# Designing a nanobody against a MoaD/ThiS family protein

The surface covered by this nanobody had two neighbouring parts. One was a patch of β-sheet displaying aromatic side chains, with a loop beside it. The other was a short, more polar helix near the N-terminus. Both belonged to the target, a MoaD/ThiS family protein from an Alphaproteobacteria bacterium.

Target sequence: MATVRFTSALKRFLAAPPAEVAGATVGEALAAVFEARPALRGYVLDDQGALRRHVAVYIGGEAVRDRVKLSDPIGPEDDIYVFQALTGG

Starting nanobody: QVKLQESGGGLVQPGESLTLSCAVSVRLSSINEMGWYRQAPGKQREMVASIDSGGDTLYLDSVKGRFTVSRDNTKNTVKLQMNSLKPEDTAIYYCNALQPGRLTLGNYWGQGTQVTVSS

Computed backbone of the complex, before any changes:
């Protein structure tokens, strides 16, 4: 099962530590997280189901390539990191 | 090439406090998330506290209310205030920085600092 990790900015929507999820793609993994925590979806995806402009997703150390369909493959040992906007302070 | 240096570890008695500090070699504004992790002998490394560039924090449940993470962008440091320390808090504490780039994620670790709470 892959592990999905969110930044501290989304802490109010985390009922538990990083989510262990099944799925063959990033999109499937995120959908499993949103099924358990529906409030997170709007912070990560836009109305078309693509990653919001301010959101970055990495599989291990590599940025996802398909921000629209989220079709990037994942394996059972992968860490998926979800980041929001880098500006601020 | 982000370098992290922890300080402030030591030996304390139960109920006492310690402040850990992490000096960061780049501006903190370029770092999306800073975290404190710990690893006790024979256990997996676990996240203790994290703070993002906007100041939002996350804590391990067992340390909530006792530990406080903070950042100082002008001094390029991140601190972990540890109050009401317990023997089960004994571990090596590591500073971590996550720096997302366009194609890759920078993931940097310090060398660690020992915290020992006597029983």

Every structure and outcome described here was computed, and none was measured in an experiment. Residues are numbered sequentially along each chain, not by an antibody scheme.

In the starting model, the binder's CDR3 loop lay across the sheet, with Leu98, Pro100 and Leu105 against the patch formed by target Tyr58, Tyr81 and Phe83. Asn32 of CDR1 also touched that patch, while its neighbour Glu33 and several CDR2 residues faced the helix. Each trial made one substitution in the binder and was compared with the best design so far, called the reference.

Trial 1. Gly101Tyr, in CDR3, was predicted to impair binding. The glycine backbone had formed a hydrogen bond with target Tyr58, whereas the new tyrosine lost that bond and hardly reached the residue. Glycine allows backbone shapes that other residues resist, and the loop may have needed one here. Gly101 stayed.

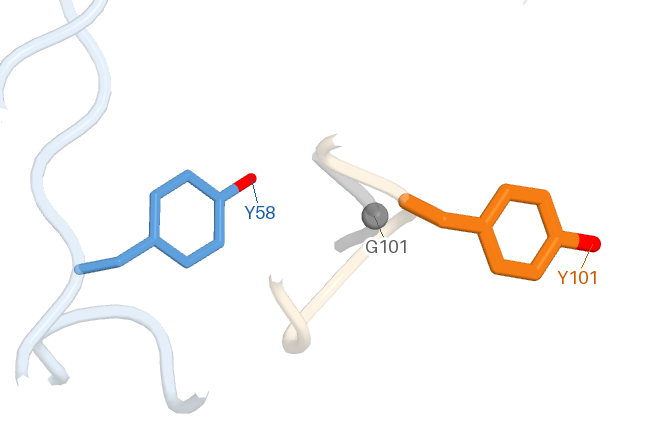
Gly101Tyr beside target Tyr58, with the old side chain in gray, the new one in orange and the target in blue. Throughout, dashed lines are the polar contacts of just the one model drawn; the text counts only contacts that most of the models share.

Trial 2. With Asn32Arg, in CDR1, the modelled interface improved. Asparagine had rested against target Phe83 alone. Arginine kept that contact, extended to target Leu86 and hydrogen-bonded to the backbone of target Gln84, while binder Glu33 settled against target Ser8. A long side chain with a hydrogen-bonding tip seemed to suit this spot, and the variant became the reference.

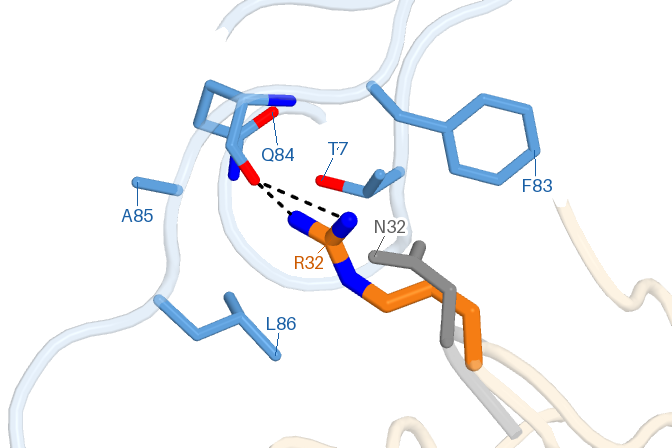
Asn32Arg with target Phe83, Gln84 and Leu86.

Trial 3. Ser50Thr, in CDR2, left predicted binding about the same. Serine had made a hydrogen bond to target Ser8, which threonine only grazed. The loss carried no evident cost, perhaps because binder Glu33 also held that target residue. The reference kept its serine.

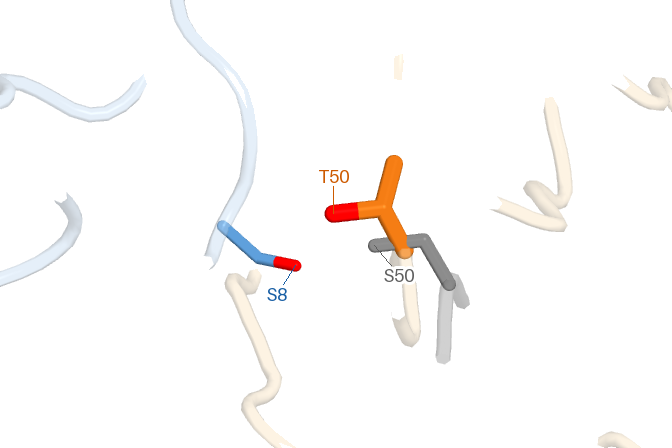
Ser50Thr next to target Ser8.

Trial 4. Arg32Leu was predicted to destabilize the complex severely. Leucine still lay against target Phe83, but the contact with Leu86 and the hydrogen bond to the Gln84 backbone disappeared. Binder Asp52 also lost its bond to the backbone of target Ala9. Like the original asparagine, leucine probably lacked the reach, and its side chain could donate no hydrogen bond. Arg32 remained.

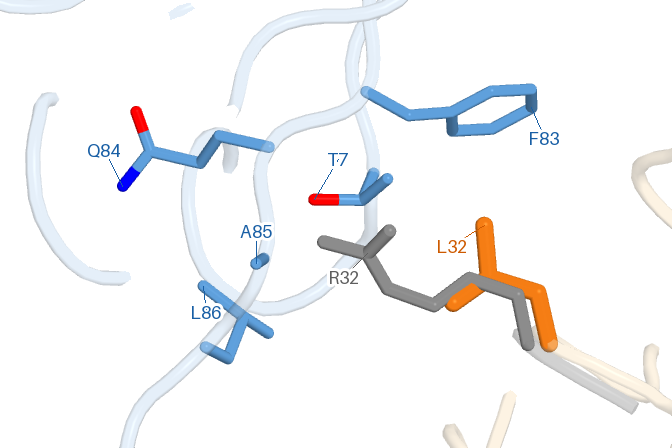
Arg32Leu shown against target Phe83, Gln84 and Leu86.

Trial 5. After Pro100Leu, in CDR3, the modelled interface deteriorated. Both residues sat against target Tyr58 and Phe83, so the contacts did not explain the difference. One possibility is that the proline ring held the loop in a useful shape. Pro100 was retained.

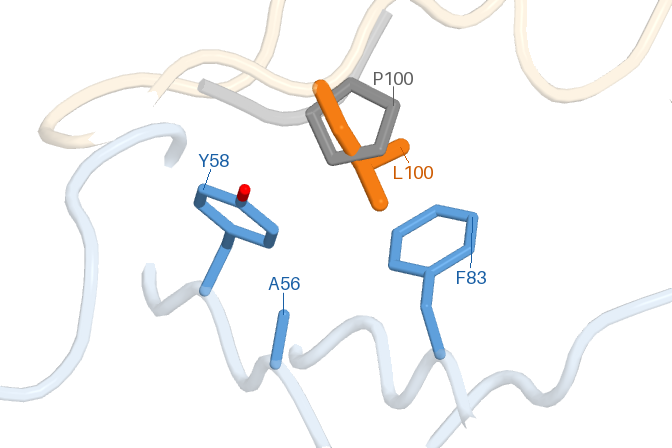
Pro100Leu with target Ala56, Tyr58 and Phe83.

Trial 6. Leu103Tyr, also in CDR3, was predicted to stabilize the complex. Before and after, this position made a backbone-to-backbone hydrogen bond with target Ala63. The visible gain was over in CDR2, where the backbone of binder Thr57 formed a hydrogen bond to target Arg12. The local contacts offered no explanation, and the effect may have been indirect. Tyr103 was carried forward.

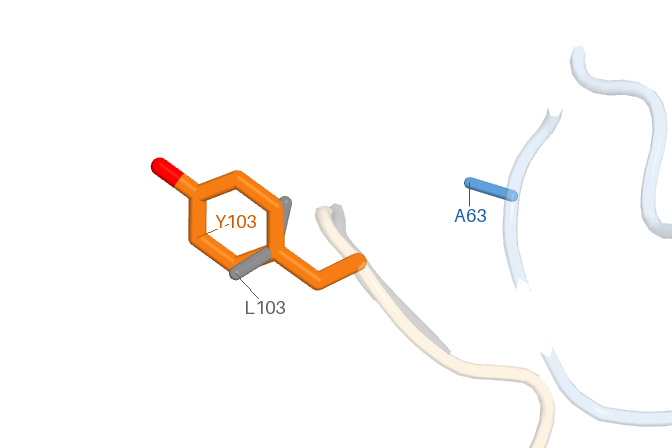
Leu103Tyr alongside target Ala63.

Trial 7. Leu105Lys, further along CDR3, was predicted to impair binding greatly. Leucine had nestled among target Tyr58, Gly61, Tyr81 and Phe83, its backbone hydrogen-bonded to that of Gly61. The lysine variant could not be placed reliably on the target, so its contacts were unknown. Burying a charge among aromatic rings would probably be costly. The substitution was dropped.

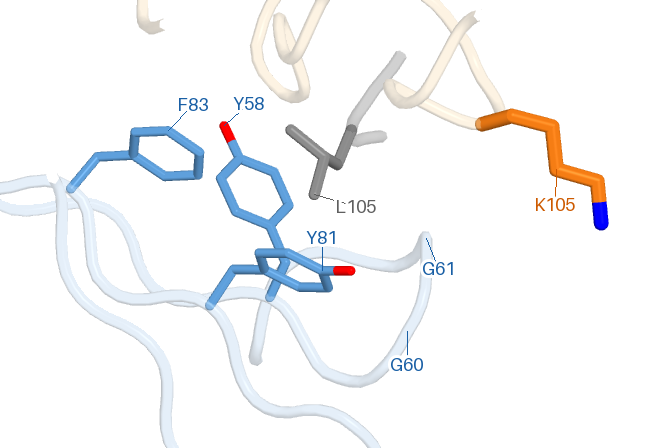
Leu105Lys laid onto the reference pose, with target Tyr58, Gly61, Tyr81 and Phe83.

Trial 8. Leu58Tyr, in the binder's CDR2, was predicted to improve binding. Leucine had touched only target Lys11, whereas tyrosine spread across Lys11, Arg12 and Pro17. Binder Ser50 gained a hydrogen bond to target Lys11, and target Ser8 picked up a bond from the binder's Ile51 backbone and a contact from its Asp56. Binder Thr57 lost its backbone bond to target Arg12. The broad ring apparently helped seat CDR2 on the helix, and this design became the reference.

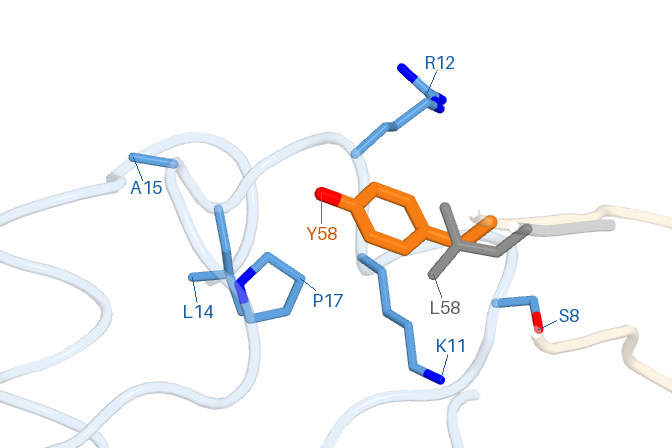
Binder Leu58Tyr with target Ser8, Lys11, Arg12 and Pro17.

Trial 9. Tyr103Trp made no appreciable difference to the modelled interface. Tryptophan preserved the backbone hydrogen bond with target Ala63, and its larger ring found nothing further to touch on the target. Tyr103 stayed in the reference.

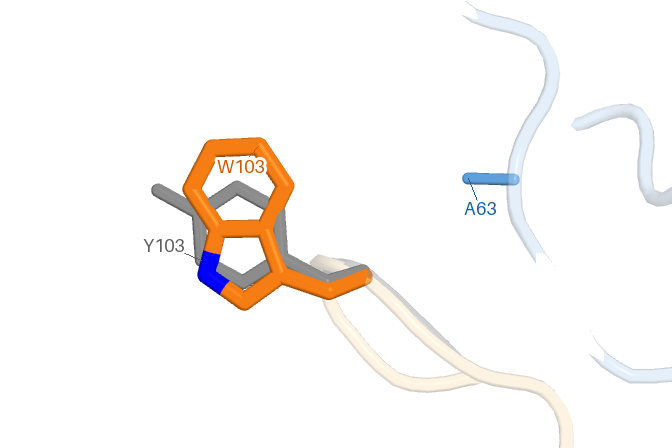
Tyr103Trp near target Ala63.

Trial 10. With Arg102Val, in CDR3, predicted binding was essentially unchanged. Arginine and valine each made only glancing contact with target Ala63. This suggested that neither length nor positive charge mattered much here, and the reference was left as it was.

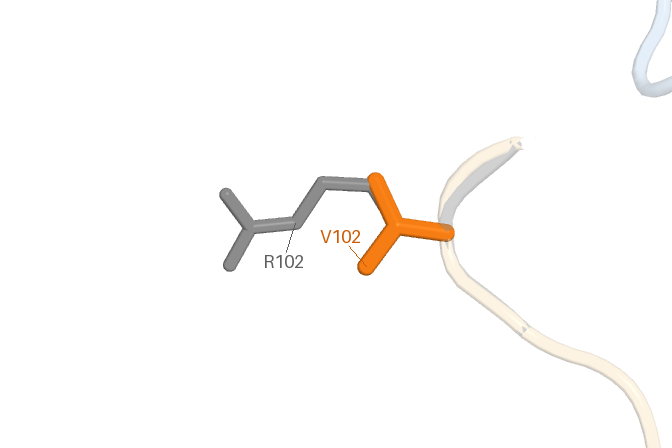
Arg102Val, with no target residue close enough to be drawn.

Trial 11. Asp56Glu, in CDR2, was predicted to leave the complex about as stable as before. Aspartate had lain against target Ser8 and Ala9, while glutamate, with the same charge on a longer chain, touched only Ala9. The Ser8 contact seemed dispensable at this position. Asp56 was kept.

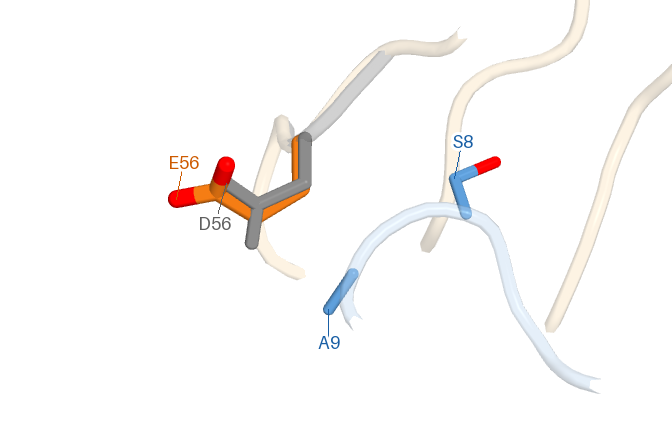
Asp56Glu beside target Ser8 and Ala9.

Trial 12. Leu105Phe made the modelled interface deteriorate sharply. Phenylalanine retained leucine's contacts with target Tyr58, Gly61, Tyr81 and Phe83, including the backbone hydrogen bond. The losses appeared in CDR2: binder Ile51 and Asp56 let go of target Ser8, and binder Tyr58 came away from target Arg12. The bulkier ring may have shifted the whole nanobody, loosening its fit at the helix. Leu105 remained.

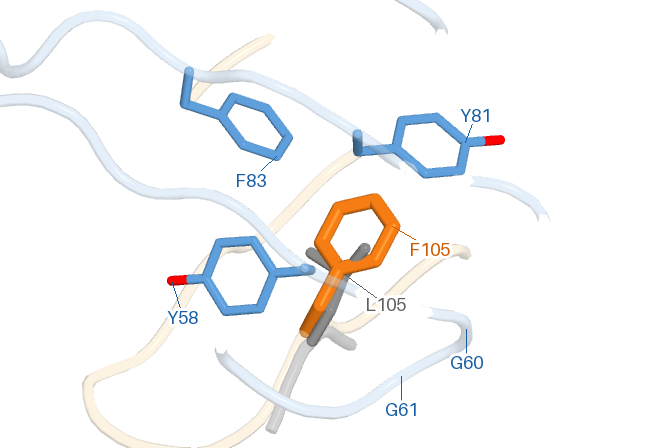
Leu105Phe among target Tyr58, Gly61, Tyr81 and Phe83.

Trial 13. Ser50Asp was predicted to destabilize the complex. Serine had by now been hydrogen-bonding to both target Ser8 and Lys11. Aspartate kept a bond to Ser8 and formed a salt bridge with Lys11, so the contacts alone looked favorable. Since neutral threonine had been tolerated earlier, the cost may have come from stripping water from a charge, or from placing it near binder Glu33. The reference kept Ser50.

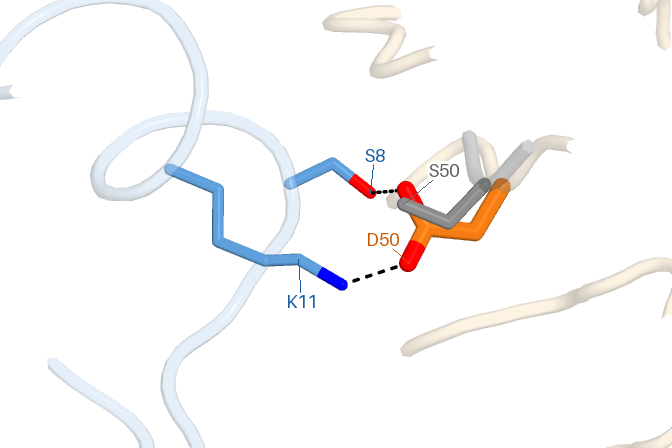
Ser50Asp with target Ser8 and Lys11.

Trial 14. Leu98Phe, in CDR3, was predicted to impair binding severely. Leucine had fitted against target Tyr81 and Phe83, but the variant gave no trustworthy arrangement of the complex from which to read new contacts. Both side chains are hydrophobic, so size or shape was the likelier problem. Leu98 stayed.

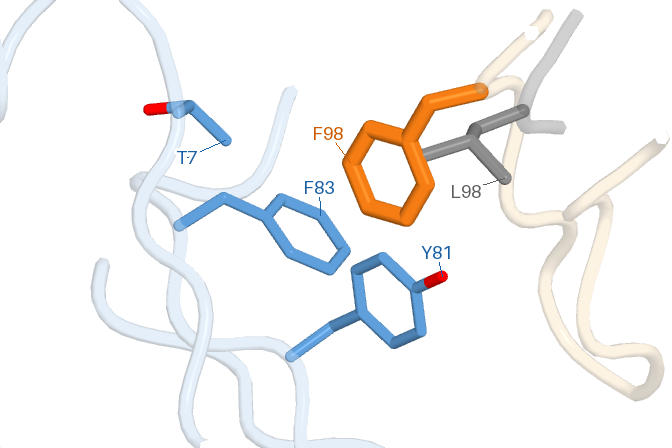
Leu98Phe with target Thr7, Tyr81 and Phe83.

Trial 15. Following Tyr103His, the modelled interface held roughly steady. Histidine made the same backbone hydrogen bond with target Ala63 as every other residue tried here. Tyrosine, tryptophan and histidine had now performed alike, hinting at a general preference for a ring over leucine, although the contacts did not show why. Tyr103 was retained.

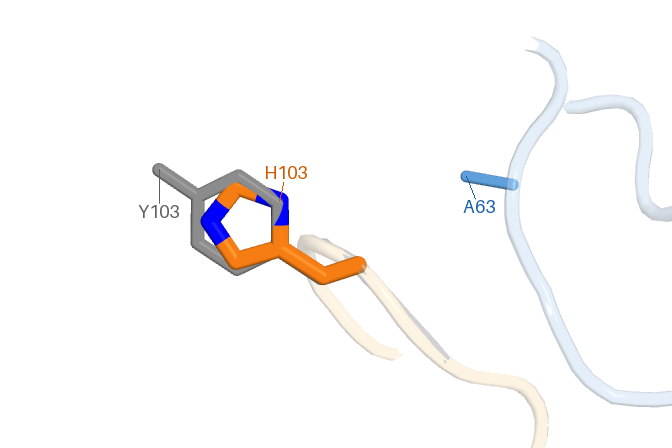
Tyr103His next to target Ala63.

Trial 16. Tyr58Asp, in the binder, was predicted to impair binding. Aspartate touched target Ser8 and Lys11 but gave up the ring's contacts with Arg12 and Pro17. Binder Ser50 lost its bond to target Lys11, and binder Ile51 and Asp56 lost their hold on target Ser8. These interactions had arrived with the tyrosine, suggesting that broad coverage mattered more than a charge complementary to the helix. The tyrosine stayed.

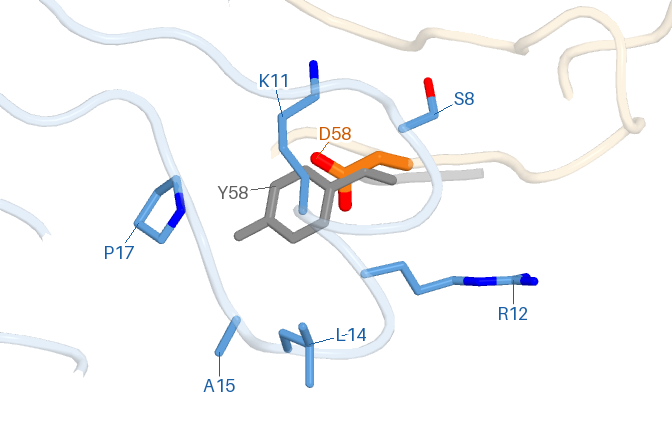
Binder Tyr58Asp with target Ser8, Lys11, Arg12 and Pro17.

Trial 17. With Asp52Ser, in CDR2, the modelled interface deteriorated. Aspartate had pressed against target Ser8 and hydrogen-bonded to the backbone of Ala9, while serine scarcely reached either. Binder Ile51 also lost its backbone bond to target Ser8, and binder Tyr58 its contact with target Pro17. Carboxylates pair well with the exposed backbone NH groups at the start of a helix, which was plausibly the role here. Asp52 was kept.

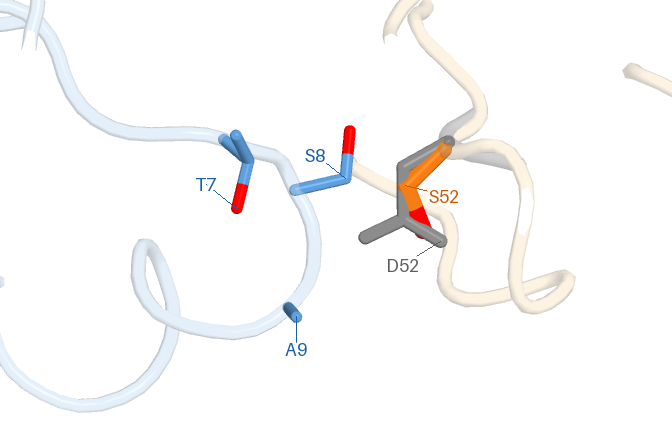
Asp52Ser beside target Thr7, Ser8 and Ala9.

Trial 18. Leu105Asp was predicted to destabilize the complex greatly. Where leucine had sat among target Tyr58, Gly61, Tyr81 and Phe83, aspartate left the binder's placement uncertain. Charges of both signs had now failed, as had a larger hydrophobic ring, pointing to a site that was both nonpolar and tight. The reference was unchanged.

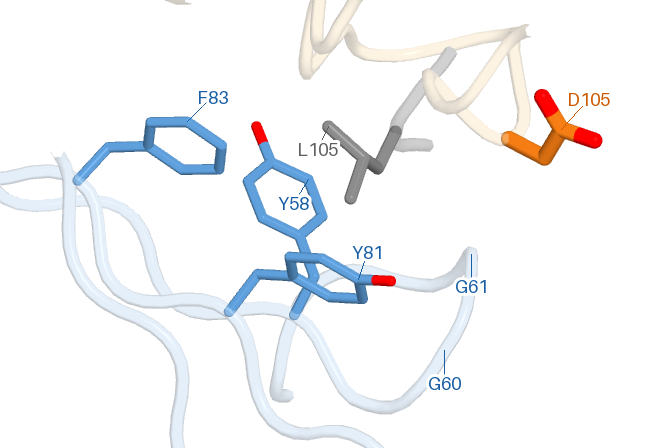
Leu105Asp laid onto the reference pose, with target Tyr58, Gly61, Tyr81 and Phe83.

The best design overall was the one from trial 8, carrying Asn32Arg, Leu58Tyr and Leu103Tyr. It was predicted to bind far better than the starting nanobody, and its interface was modelled with confidence. That model also showed a salt bridge from binder Glu33 to target Lys11 and a hydrogen bond from binder Asn107 to target Tyr81, although neither binder position was varied.

Final nanobody: QVKLQESGGGLVQPGESLTLSCAVSVRLSSIREMGWYRQAPGKQREMVASIDSGGDTYYLDSVKGRFTVSRDNTKNTVKLQMNSLKPEDTAIYYCNALQPGRYTLGNYWGQGTQVTVSS

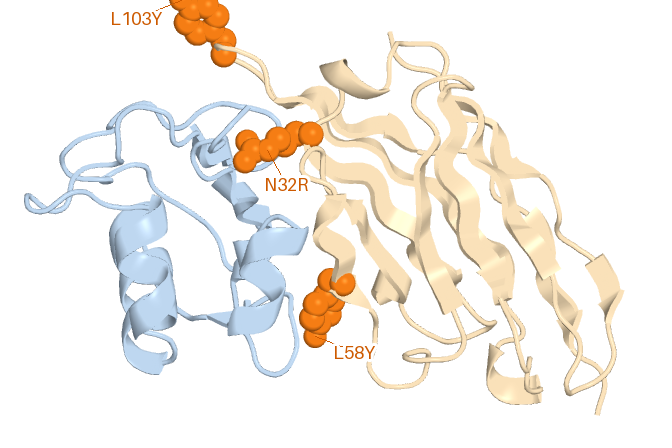
The whole final complex, with the target in pale blue, the binder in pale orange and the side chains that differ from the start as orange spheres.

On the target's aromatic patch of Tyr58, Tyr81 and Phe83, the predictions favored closely fitting aliphatic side chains from the binder: leucine at 98 and 105 and proline at 100, with glycine at 101 supplying a backbone hydrogen bond. Next to the patch, binder position 32 did best with arginine, long enough to reach target Leu86 and the Gln84 backbone. Binder position 103 accepted each aromatic ring tried, and 102 took valine as readily as arginine.

At the target's helix, the predictions favored a broad tyrosine ring at binder position 58, an aspartate at 52 to meet the backbone, and a small, neutral hydroxyl side chain at 50. They argued most strongly against charge at binder position 105, phenylalanine at 98 or 105, and leucine at 32. They also disfavored aspartate at 50 or 58, despite the positive charge of target Lys11 close by.